Mutations in a nanobody against ApaG

The target was the bacterial Co2+/Mg2+ efflux protein ApaG.

Target sequence: MTPEGAKAPFSRTTHDITVSVRPLYLETESNLFSRKFVFAYFIRIENRGDRTVQLLRRHWLITHDTGKVEEVEGEGVIGKQPFISPGQFHEYNSFCILESMEGFMEGTYTMQRSGGERFEVEIPRFFLKAMSN

Starting nanobody, numbered sequentially like the target: EVQLVESGGGLVQPGGSLTLSCAASGFTDRILMMAWYRQAPGKKRELVAGIIGRRYTTYMDSVKGRFTISRDNAKNSVYLQMNSLRAEDTAVYYCAAQELPRGGPPQNVQYWGQGTLVTVSS

Predicted starting complex, target first:
């Protein structure tokens, strides 16, 4: 599910789980004078493996063009710890505010297989660039 | 705090139409995205349509061309126009809203309404 104006995806596969991210600059929600640059990002997590996985935790690093680095870690995504069966996917979106016109996000998901094994899935680095003009 | 109230559900024949409405109240000035989800008995809740701001819309594939999401910023209301309804559209429809983050790292804050039942039956 991708709204009009979203960029081509950044994608990475780890342990047969493919994470794809499409960023979108929200010009109408941003304010250059207050240095508030608002982005949406749309994530698709596809299970290409042969066992059901559960997304347990997320870990984000957000790097502003100013050099500021922020870290977010917590349970689930948008209040959920979804199970993703073989051949299925989970999609969600969220928002990020940068204090600069450019930056990037990257991170990991902690997943659990049906047998209890925990592993990390990489979220590819994706660039956030405000479309000035 | 944000409260969401859905209305417009009901019984309709296949091929019919309904308009769902969702009114947001409370501290709504930071609501960035509004969306409609649905959940049929025994199925997972799924995103039907979303609108970010006033212009960025998205739809699940099975409803494209039949459903239209729109938003009235003056009233903080979101609407779902459902046309050409089918039996498989029967579900409880939920309004959801996400706030713009207040700054810093992304937050997972989402508000839900209590739902409105849509039944499509001959």
């Amino acid at each position: 599910m991708t709204p009009e104006g979203a960029k081509a995806p950044f994608s990475r596969t780890t342990h047969d789980i493919t994470v794809s991210v499409r960023p979108l600059y929200l010009e109408t929600e941003s304010n250059l004078f207050s240095r508030k640059f608002v982005f949406a990002y749309f994530i698709r997590i596809e299970n290409r493996g042969d066992r059901t996985v559960q997304l347990l935790r997320r870990h984000w690093l957000i790097t502003h063009d100013t050099g500021k680095v922020e870290e977010v870690e917590g349970e689930g995504v948008i209040g959920k710890q979804p199970f993703i069966s073989p051949g299925q996917f989970h999609e969600y979106n969220s928002f990020c505010i940068l204090e600069s016109m450019e930056g990037f996000m990257e991170g990991t998901y902690t997943m659990q297989r049906s047998g209890g094994e925990r592993f990390e899935v990489e979220i590819p680095r994706f660039f956030l660039k405000a479309m000035s003009n | 705090e944000v409260q969401l109230v859905e209305s417009g559900g009901g019984l309709v024949q296949p091929g019919g139409s309904l308009t769902l409405s969702c009114a947001a109240s409370g501290f709504t000035d930071r609501i960035l995205m509004m969306a409609w989800y649905r959940q049929a008995p025994g199925k997972k809740r799924e995103l039907v349509a979303g609108i970010i701001g006033r212009r960025y819309t998205t739809y699940m594939d099975s409803v494209k061309g039949r459903f239209t999401i729109s938003r009235d910023n003056a009233k903080n209301s979101v609407y779902l126009q459902m046309n050409s309804l089918r039996a498989e559209d029967t579900a409880v429809y939920y309004c959801a809203a996400q706030e713009l983050p207040r700054g810093g790292p992304p937050q997972n804050v989402q508000y839900w309404g209590q739902g409105t039942l849509v039944t499509v039956s001959s």

All structures and binding outcomes here were computed predictions, with no experimental measurements behind them.

The first candidate, Y56F with P105G and N108D, was predicted to lower affinity sharply relative to the start, which served as the reference. Binder Tyr56 in CDR2 had rested on target Leu24 and Leu26. In CDR3, Pro105 had met target Glu70 and Val72, and Asn108 target Ile78. The candidate could not be placed reliably, so its contacts offered no explanation.

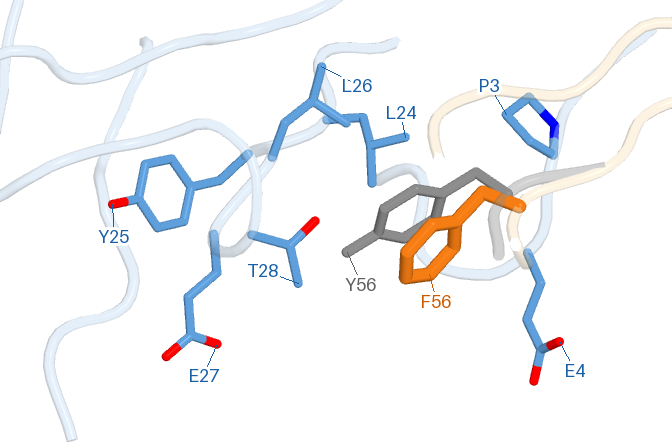
Y56F overlaid on the reference pose near target Leu24 and Leu26, with the old side chain gray, the new one orange and target residues blue. The close-ups each come from a single predicted structure, whose polar contacts are dashed; the description keeps to bonds found in a majority of the models.

Y56N, G104R and N108L together pushed predicted binding downward. They removed the ring lying on target Leu24 and Leu26, put a long, charged side chain where glycine had grazed target Glu70 and Ile97, and made a neighbor of target Ile78 nonpolar. No dependable pose emerged to show which mattered.

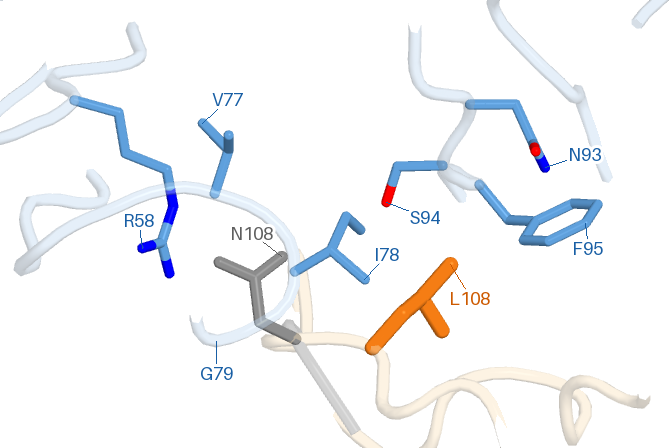
N108L with target Arg58, Ile78 and Ser94.

When M33I and Q98N were modeled, the complex was greatly destabilized. Binder Met33 in CDR1 and Gln98 in CDR3 had both leaned on target Phe95, with the methionine also reaching target Asn93. Branching one side chain and shortening the other may have spoiled that fit, although the new arrangement was uncertain.

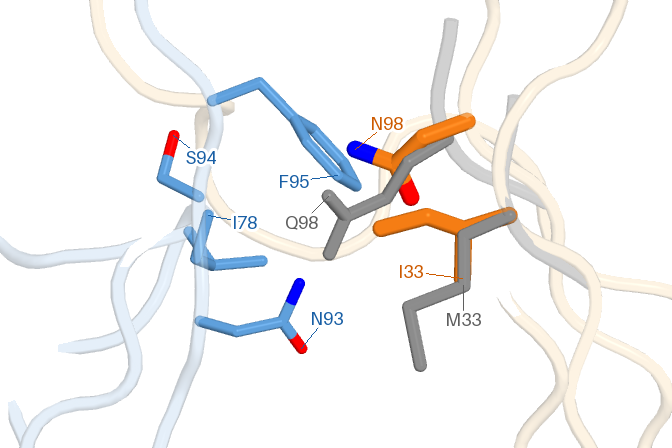
Q98N and M33I overlaid on the reference pose near target Asn93 and Phe95.

With T58S, E99Y and Q107D, predicted affinity improved greatly over the reference. In CDR3, Gln107 had only brushed target Ser94. Asp107 hydrogen-bonded to target Tyr41, Trp60 and Tyr92, lay against Arg58 and Val77, and made backbone hydrogen bonds to Ile78 and Ser94. A carboxylate plausibly suited this cluster of donors beside a positive charge.

Binder Ser58 kept its contact with target Met1 but lost Pro3, Tyr99 found no steady partner, and some packing on target Ile78, Asn93 and Phe95 disappeared. Asp107 was the likeliest contributor, though it was not tested alone. All three mutations passed into the new reference.

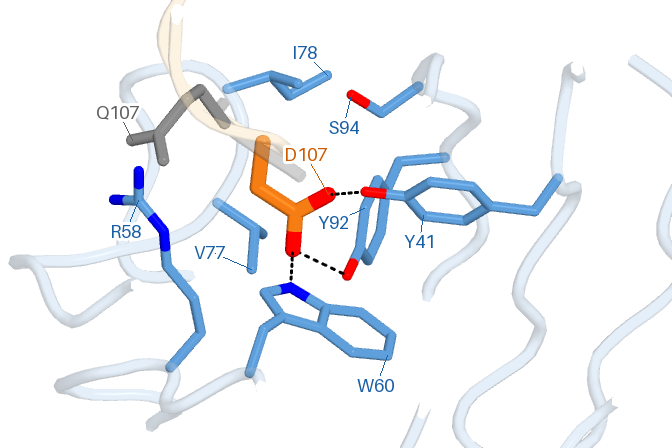
Q107D among target Tyr41, Arg58, Trp60 and Tyr92, with the earlier binder overlaid on the new pose.

As for R30N, Q98N and P106W, this candidate was expected to bind far more loosely. Binder Arg30 had formed a salt bridge with target Glu29, and Gln98 a hydrogen bond to the backbone of target Asn93. Binder Pro106 had nestled against target Ile62, Val72 and Met105. Lost charge, shorter reach or excess bulk could each have hurt, but no trustworthy pose distinguished them.

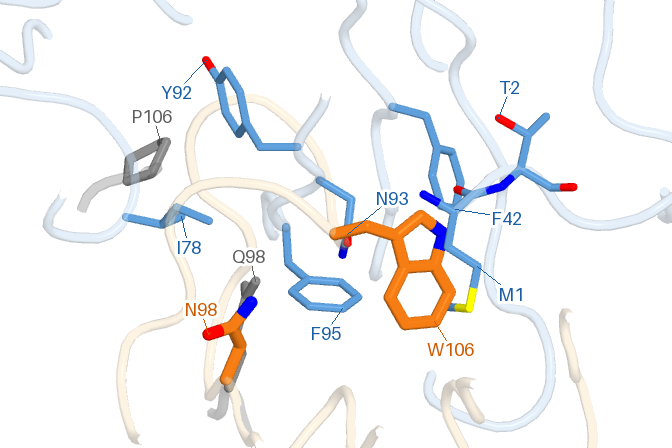
P106W and Q98N overlaid on the reference pose, with target Tyr92, Asn93 and Phe95.

The predicted binding outlook for R30S, S58G and L100Y was negative. Binder Ser30 lost the salt bridge to target Glu29, and Gly58 scarcely reached target Met1. At binder position 100, tyrosine traded contact with target Ile97 for packing on Phe95 and a hydrogen bond to Ser94. The new contacts apparently did not repay the losses.

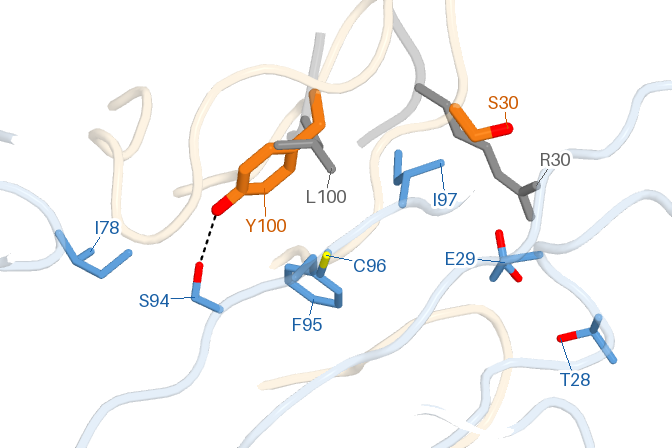
L100Y and R30S with target Glu29, Ser94, Phe95 and Ile97.

The candidate carrying R54N and N108D was classed as affinity-lowering in the prediction. Binder Arg54 in CDR2 had only skimmed target Thr28 and Glu29, and asparagine remained marginal. Binder Asp108 gained a salt bridge to target Arg58, a hydrogen bond to Ser94 and packing on Ile78. These favorable-looking contacts did not explain the decline.

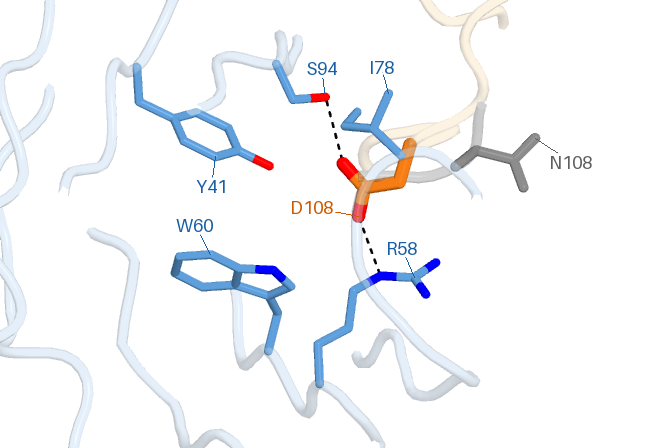
N108D with target Arg58, Ile78 and Ser94.

I51F and Y56M drove computed binding steeply downward. In CDR2, Ile51 had made only glancing contact with target Met1, while Tyr56 had covered target Leu26. Enlarging the first residue or removing the ring of the second may have disturbed the loop, but the pose was too uncertain to tell.

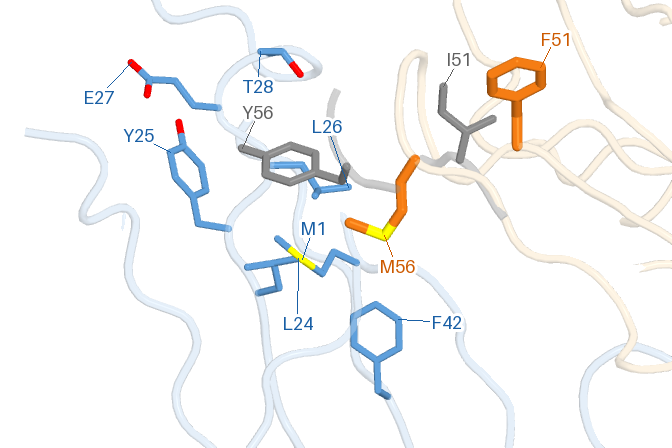
Y56M and I51F with target Met1, Leu26 and Phe42.

Modeling L32H, T57N and S58N gave a much less stable complex. Binder Leu32 in CDR1 had lain against target Phe95, while Thr57 had just reached target Pro3 and Ser58 had rested on target Met1. A more polar histidine may have been a poor substitute for leucine, though no reliable structure supported that inference.

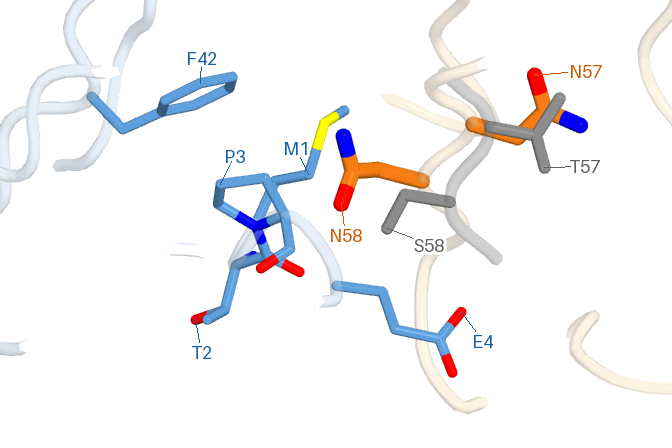
S58N and T57N with target Met1, Thr2 and Pro3.

With G50N, L100Y and N108D, predicted affinity fell far below the reference. The mutations added a side chain near target Met1, replaced the leucine on target Ile97 and introduced a charge near target Arg58. The binding geometry was unresolved. Both L100Y and N108D had appeared in earlier weaker candidates, but never alone.

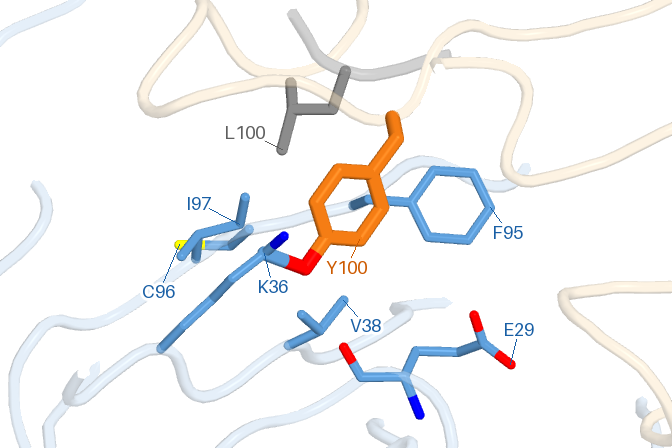
L100Y with target Val38, Phe95 and Ile97.

The binder bearing D107W, V109F and Q110L was predicted to hold the target much more loosely. Tryptophan removed the carboxylate bonded to target Tyr41, Trp60 and Tyr92, and was perhaps too large for that site. The other two mutations altered CDR3 residues beside target Ile78. No convincing pose was obtained.

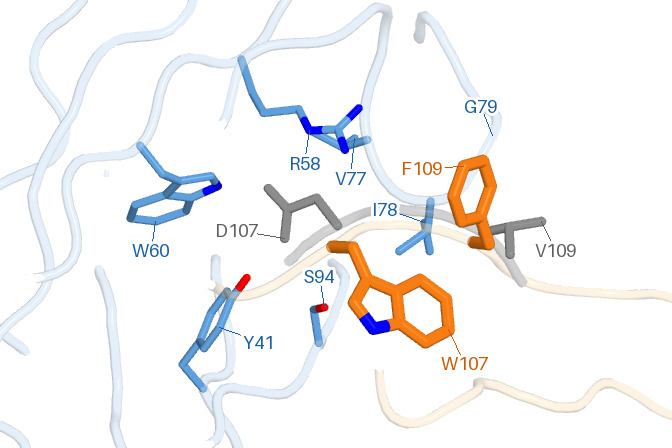
D107W and V109F overlaid on the reference pose near target Tyr41, Trp60 and Ile78.

For R30L, S58I and V109I, the computed outlook was strongly negative. Binder Ile58 touched target Met1 and Pro3, but Leu30 could not keep the salt bridge to target Glu29, and Ile109 had no lasting contact. Hydrogen bonds from binder Gln98, Pro106 and Asp107 to target Asn93, Arg58 and Tyr41, respectively, also vanished. Despite a new bond from binder Tyr56 to target Asn133, the harm seemed to spread beyond the mutated sites.

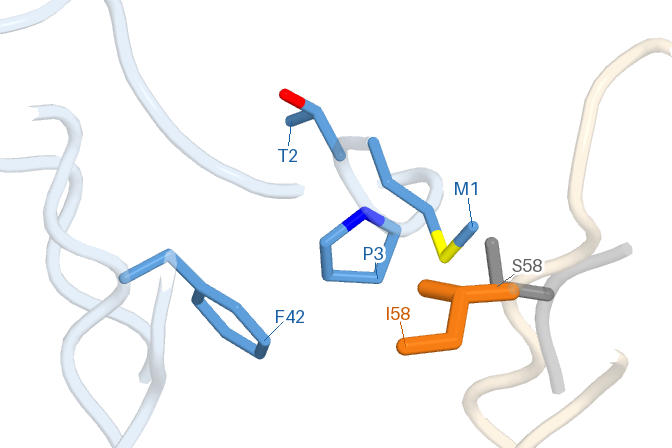
S58I with target Met1, Pro3 and Phe42.

The combination of I52V, G53A and D107R was predicted to be strongly affinity-lowering. Valine shortened a CDR2 side chain that had touched target Met1, Leu26, Phe42 and Phe95, and alanine added a methyl group near target Glu29. Arginine reversed the binder's charge next to target Arg58. Repulsion and crowding were plausible, but the candidate had no well-defined placement.

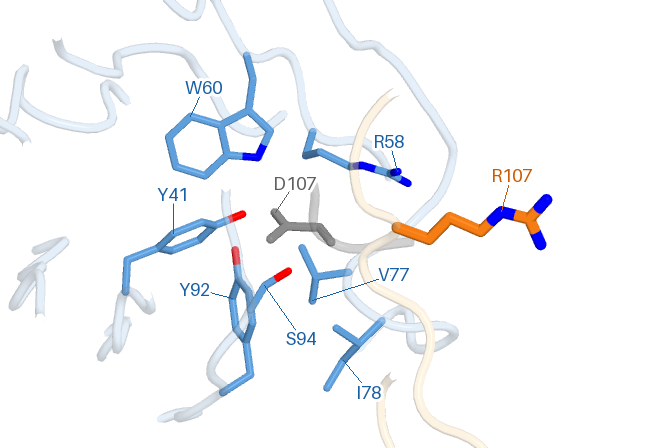
D107R overlaid on the reference pose among target Tyr41, Arg58, Trp60 and Tyr92.

I52Y and L100R pushed predicted binding upward. The pose shifted, with binder Tyr52 lying against target Pro3 and Phe42, both reasonable partners for an aromatic ring. Binder Arg100 exchanged the leucine's contact with target Ile97 for a salt bridge to Glu70 and packing on Phe95.

In CDR2, the backbone of Arg54 gained a hydrogen bond to target Thr28, and Tyr56 gained one to target Glu27, while Pro105 and Pro106 in CDR3 lost some packing. The benefit could have come from either mutation or from the repositioning as a whole. This candidate became the reference.

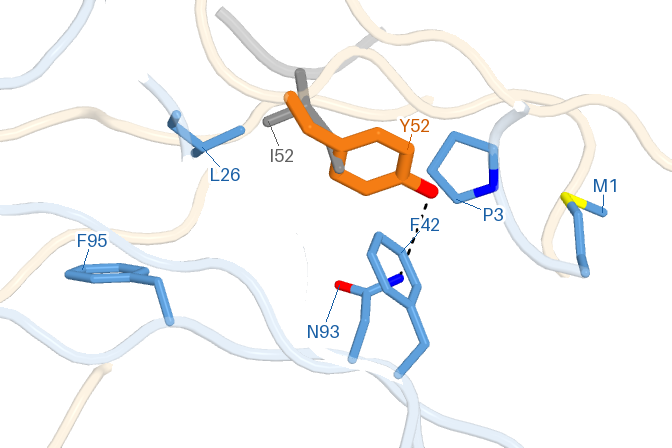
I52Y with target Pro3, Leu26, Phe42 and Phe95.

When R54K, Y99E and P105S were modeled, the complex was stabilized. Binder Lys54 stayed against target Thr28 but lacked the arginine's backbone hydrogen bond there and its salt bridge to target Glu29. Neither Ser105 nor the restored Glu99 touched the target steadily. Elsewhere, binder Ser58, Pro101 and Pro106 gained packing on target Thr2, Ile97 and Trp60, respectively, while Tyr56 and Asn108 gave up contacts. The mutated residues' own contacts did not explain the gain, which may have been indirect. All three mutations were carried forward.

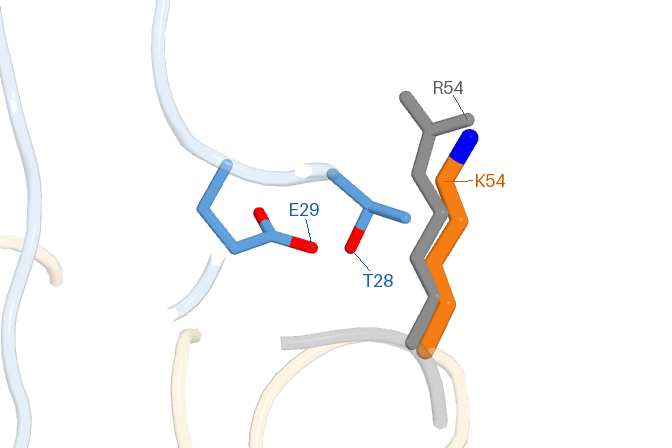
R54K with target Thr28 and Glu29.

With M33I, R55Y and Q98W, expected affinity was greatly diminished against this new reference. Tyrosine removed the charge that had paired binder Arg55 with target Glu27. The other mutations again replaced two partners of target Phe95, this time enlarging binder residue 98. Without a credible pose, the cause remained open.

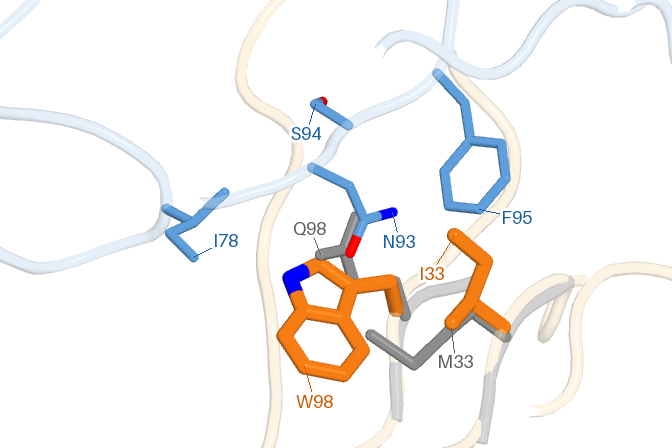
Q98W and M33I overlaid on the reference pose near target Asn93 and Phe95.

As for K54Y and P101Y, the binder was predicted to attach far more loosely. Binder Tyr54 only grazed target Thr28 and Glu29. Binder Pro101 had fitted against target Phe95 and Ile97, whereas tyrosine kept just a faint contact with Ile97. Both larger residues thus packed less, and losing proline may also have loosened CDR3.

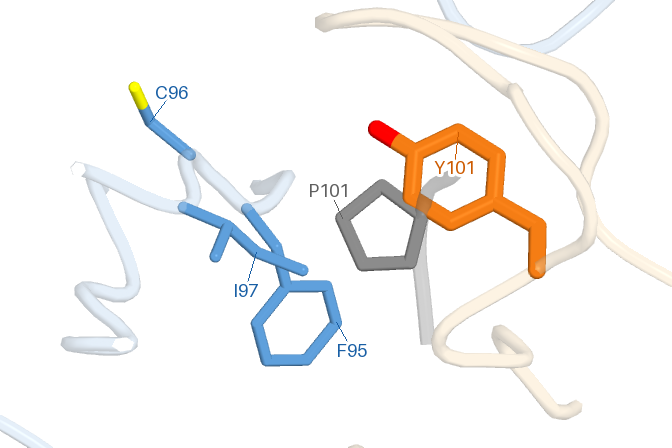
P101Y with target Phe95, Cys96 and Ile97.

The modeled outlook for S58E, D107S and V109T was roughly neutral. Binder Ser107 lost the bonds to target Tyr41, Trp60 and Tyr92, but made backbone hydrogen bonds to Ser94 and Phe95. Binder Asn108 engaged target Arg58 and Ile78, while Thr109 stayed peripheral. Binder Glu58 left the target's N-terminus for a salt bridge with target Arg22, and binder Arg55 lost its bridge to target Glu27. The gains may have offset the losses, and aspartate was evidently replaceable in this combination. The reference was kept.

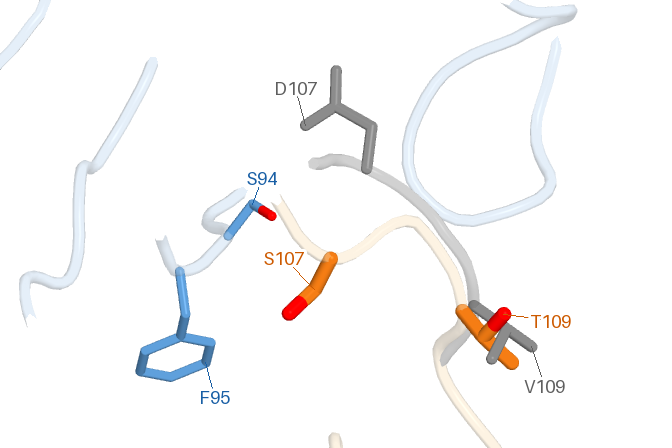
D107S and V109T near target Ser94 and Phe95, with the earlier binder overlaid on the new pose.

The best design overall carried I52Y, R54K, T58S, L100R, P105S and Q107D, with position 99 back at its original glutamate. It was predicted to bind far better than the start, through a confidently modeled interface.

Final sequence: EVQLVESGGGLVQPGGSLTLSCAASGFTDRILMMAWYRQAPGKKRELVAGIYGKRYTSYMDSVKGRFTISRDNAKNSVYLQMNSLRAEDTAVYYCAAQERPRGGSPDNVQYWGQGTLVTVSS

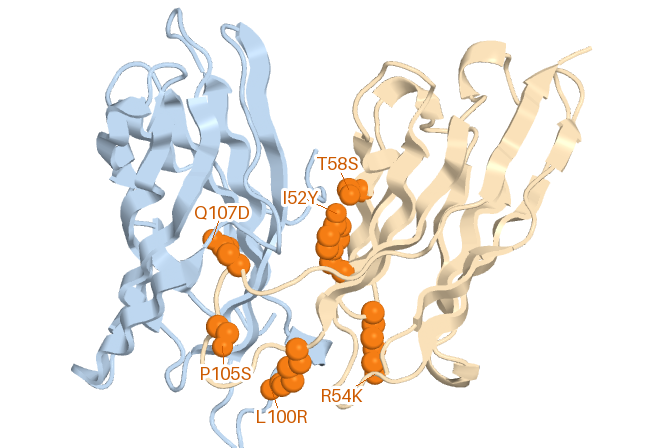
The whole final complex, with the target pale blue, the binder pale orange and side chains that differ from the start shown as orange spheres.

Taken together, the predictions favored a small polar residue at binder position 107. Aspartate engaged target Tyr41, Trp60 and Tyr92 beside Arg58, and serine was tolerated alongside other mutations. Next to it, binder Pro106 supplied compact packing against target Trp60, Ile62, Val72 and Met105. Around target Phe95, the favored binder residues were the nonpolar Leu32, Met33 and Pro101, together with Gln98, whose amide reached the backbone of target Asn93.

In CDR2, the predictions favored tyrosines at 52 and 56 against the patch formed by target Pro3, Leu24, Leu26 and Phe42, and a small serine at 58 against the target's N-terminus. They also favored positive side chains along the acidic stretch from target Glu27 to Glu29. In the final model, binder Arg30 and Arg55 formed salt bridges there and Lys54 rested on target Thr28. Binder Arg100 bonded to the backbone of target Glu29 and lay on Ile97, no longer pairing with Glu70.

Because every mutation came with others, the warnings applied to combinations. Predicted binding fell in candidates that put tryptophan or arginine at binder position 107, large aromatics at 100, 101 or 106, or aspartate or leucine at 108. It also fell in those that removed the positive charge at 30, 54 or 55, or replaced Leu32, Met33, Tyr56 or Gln98.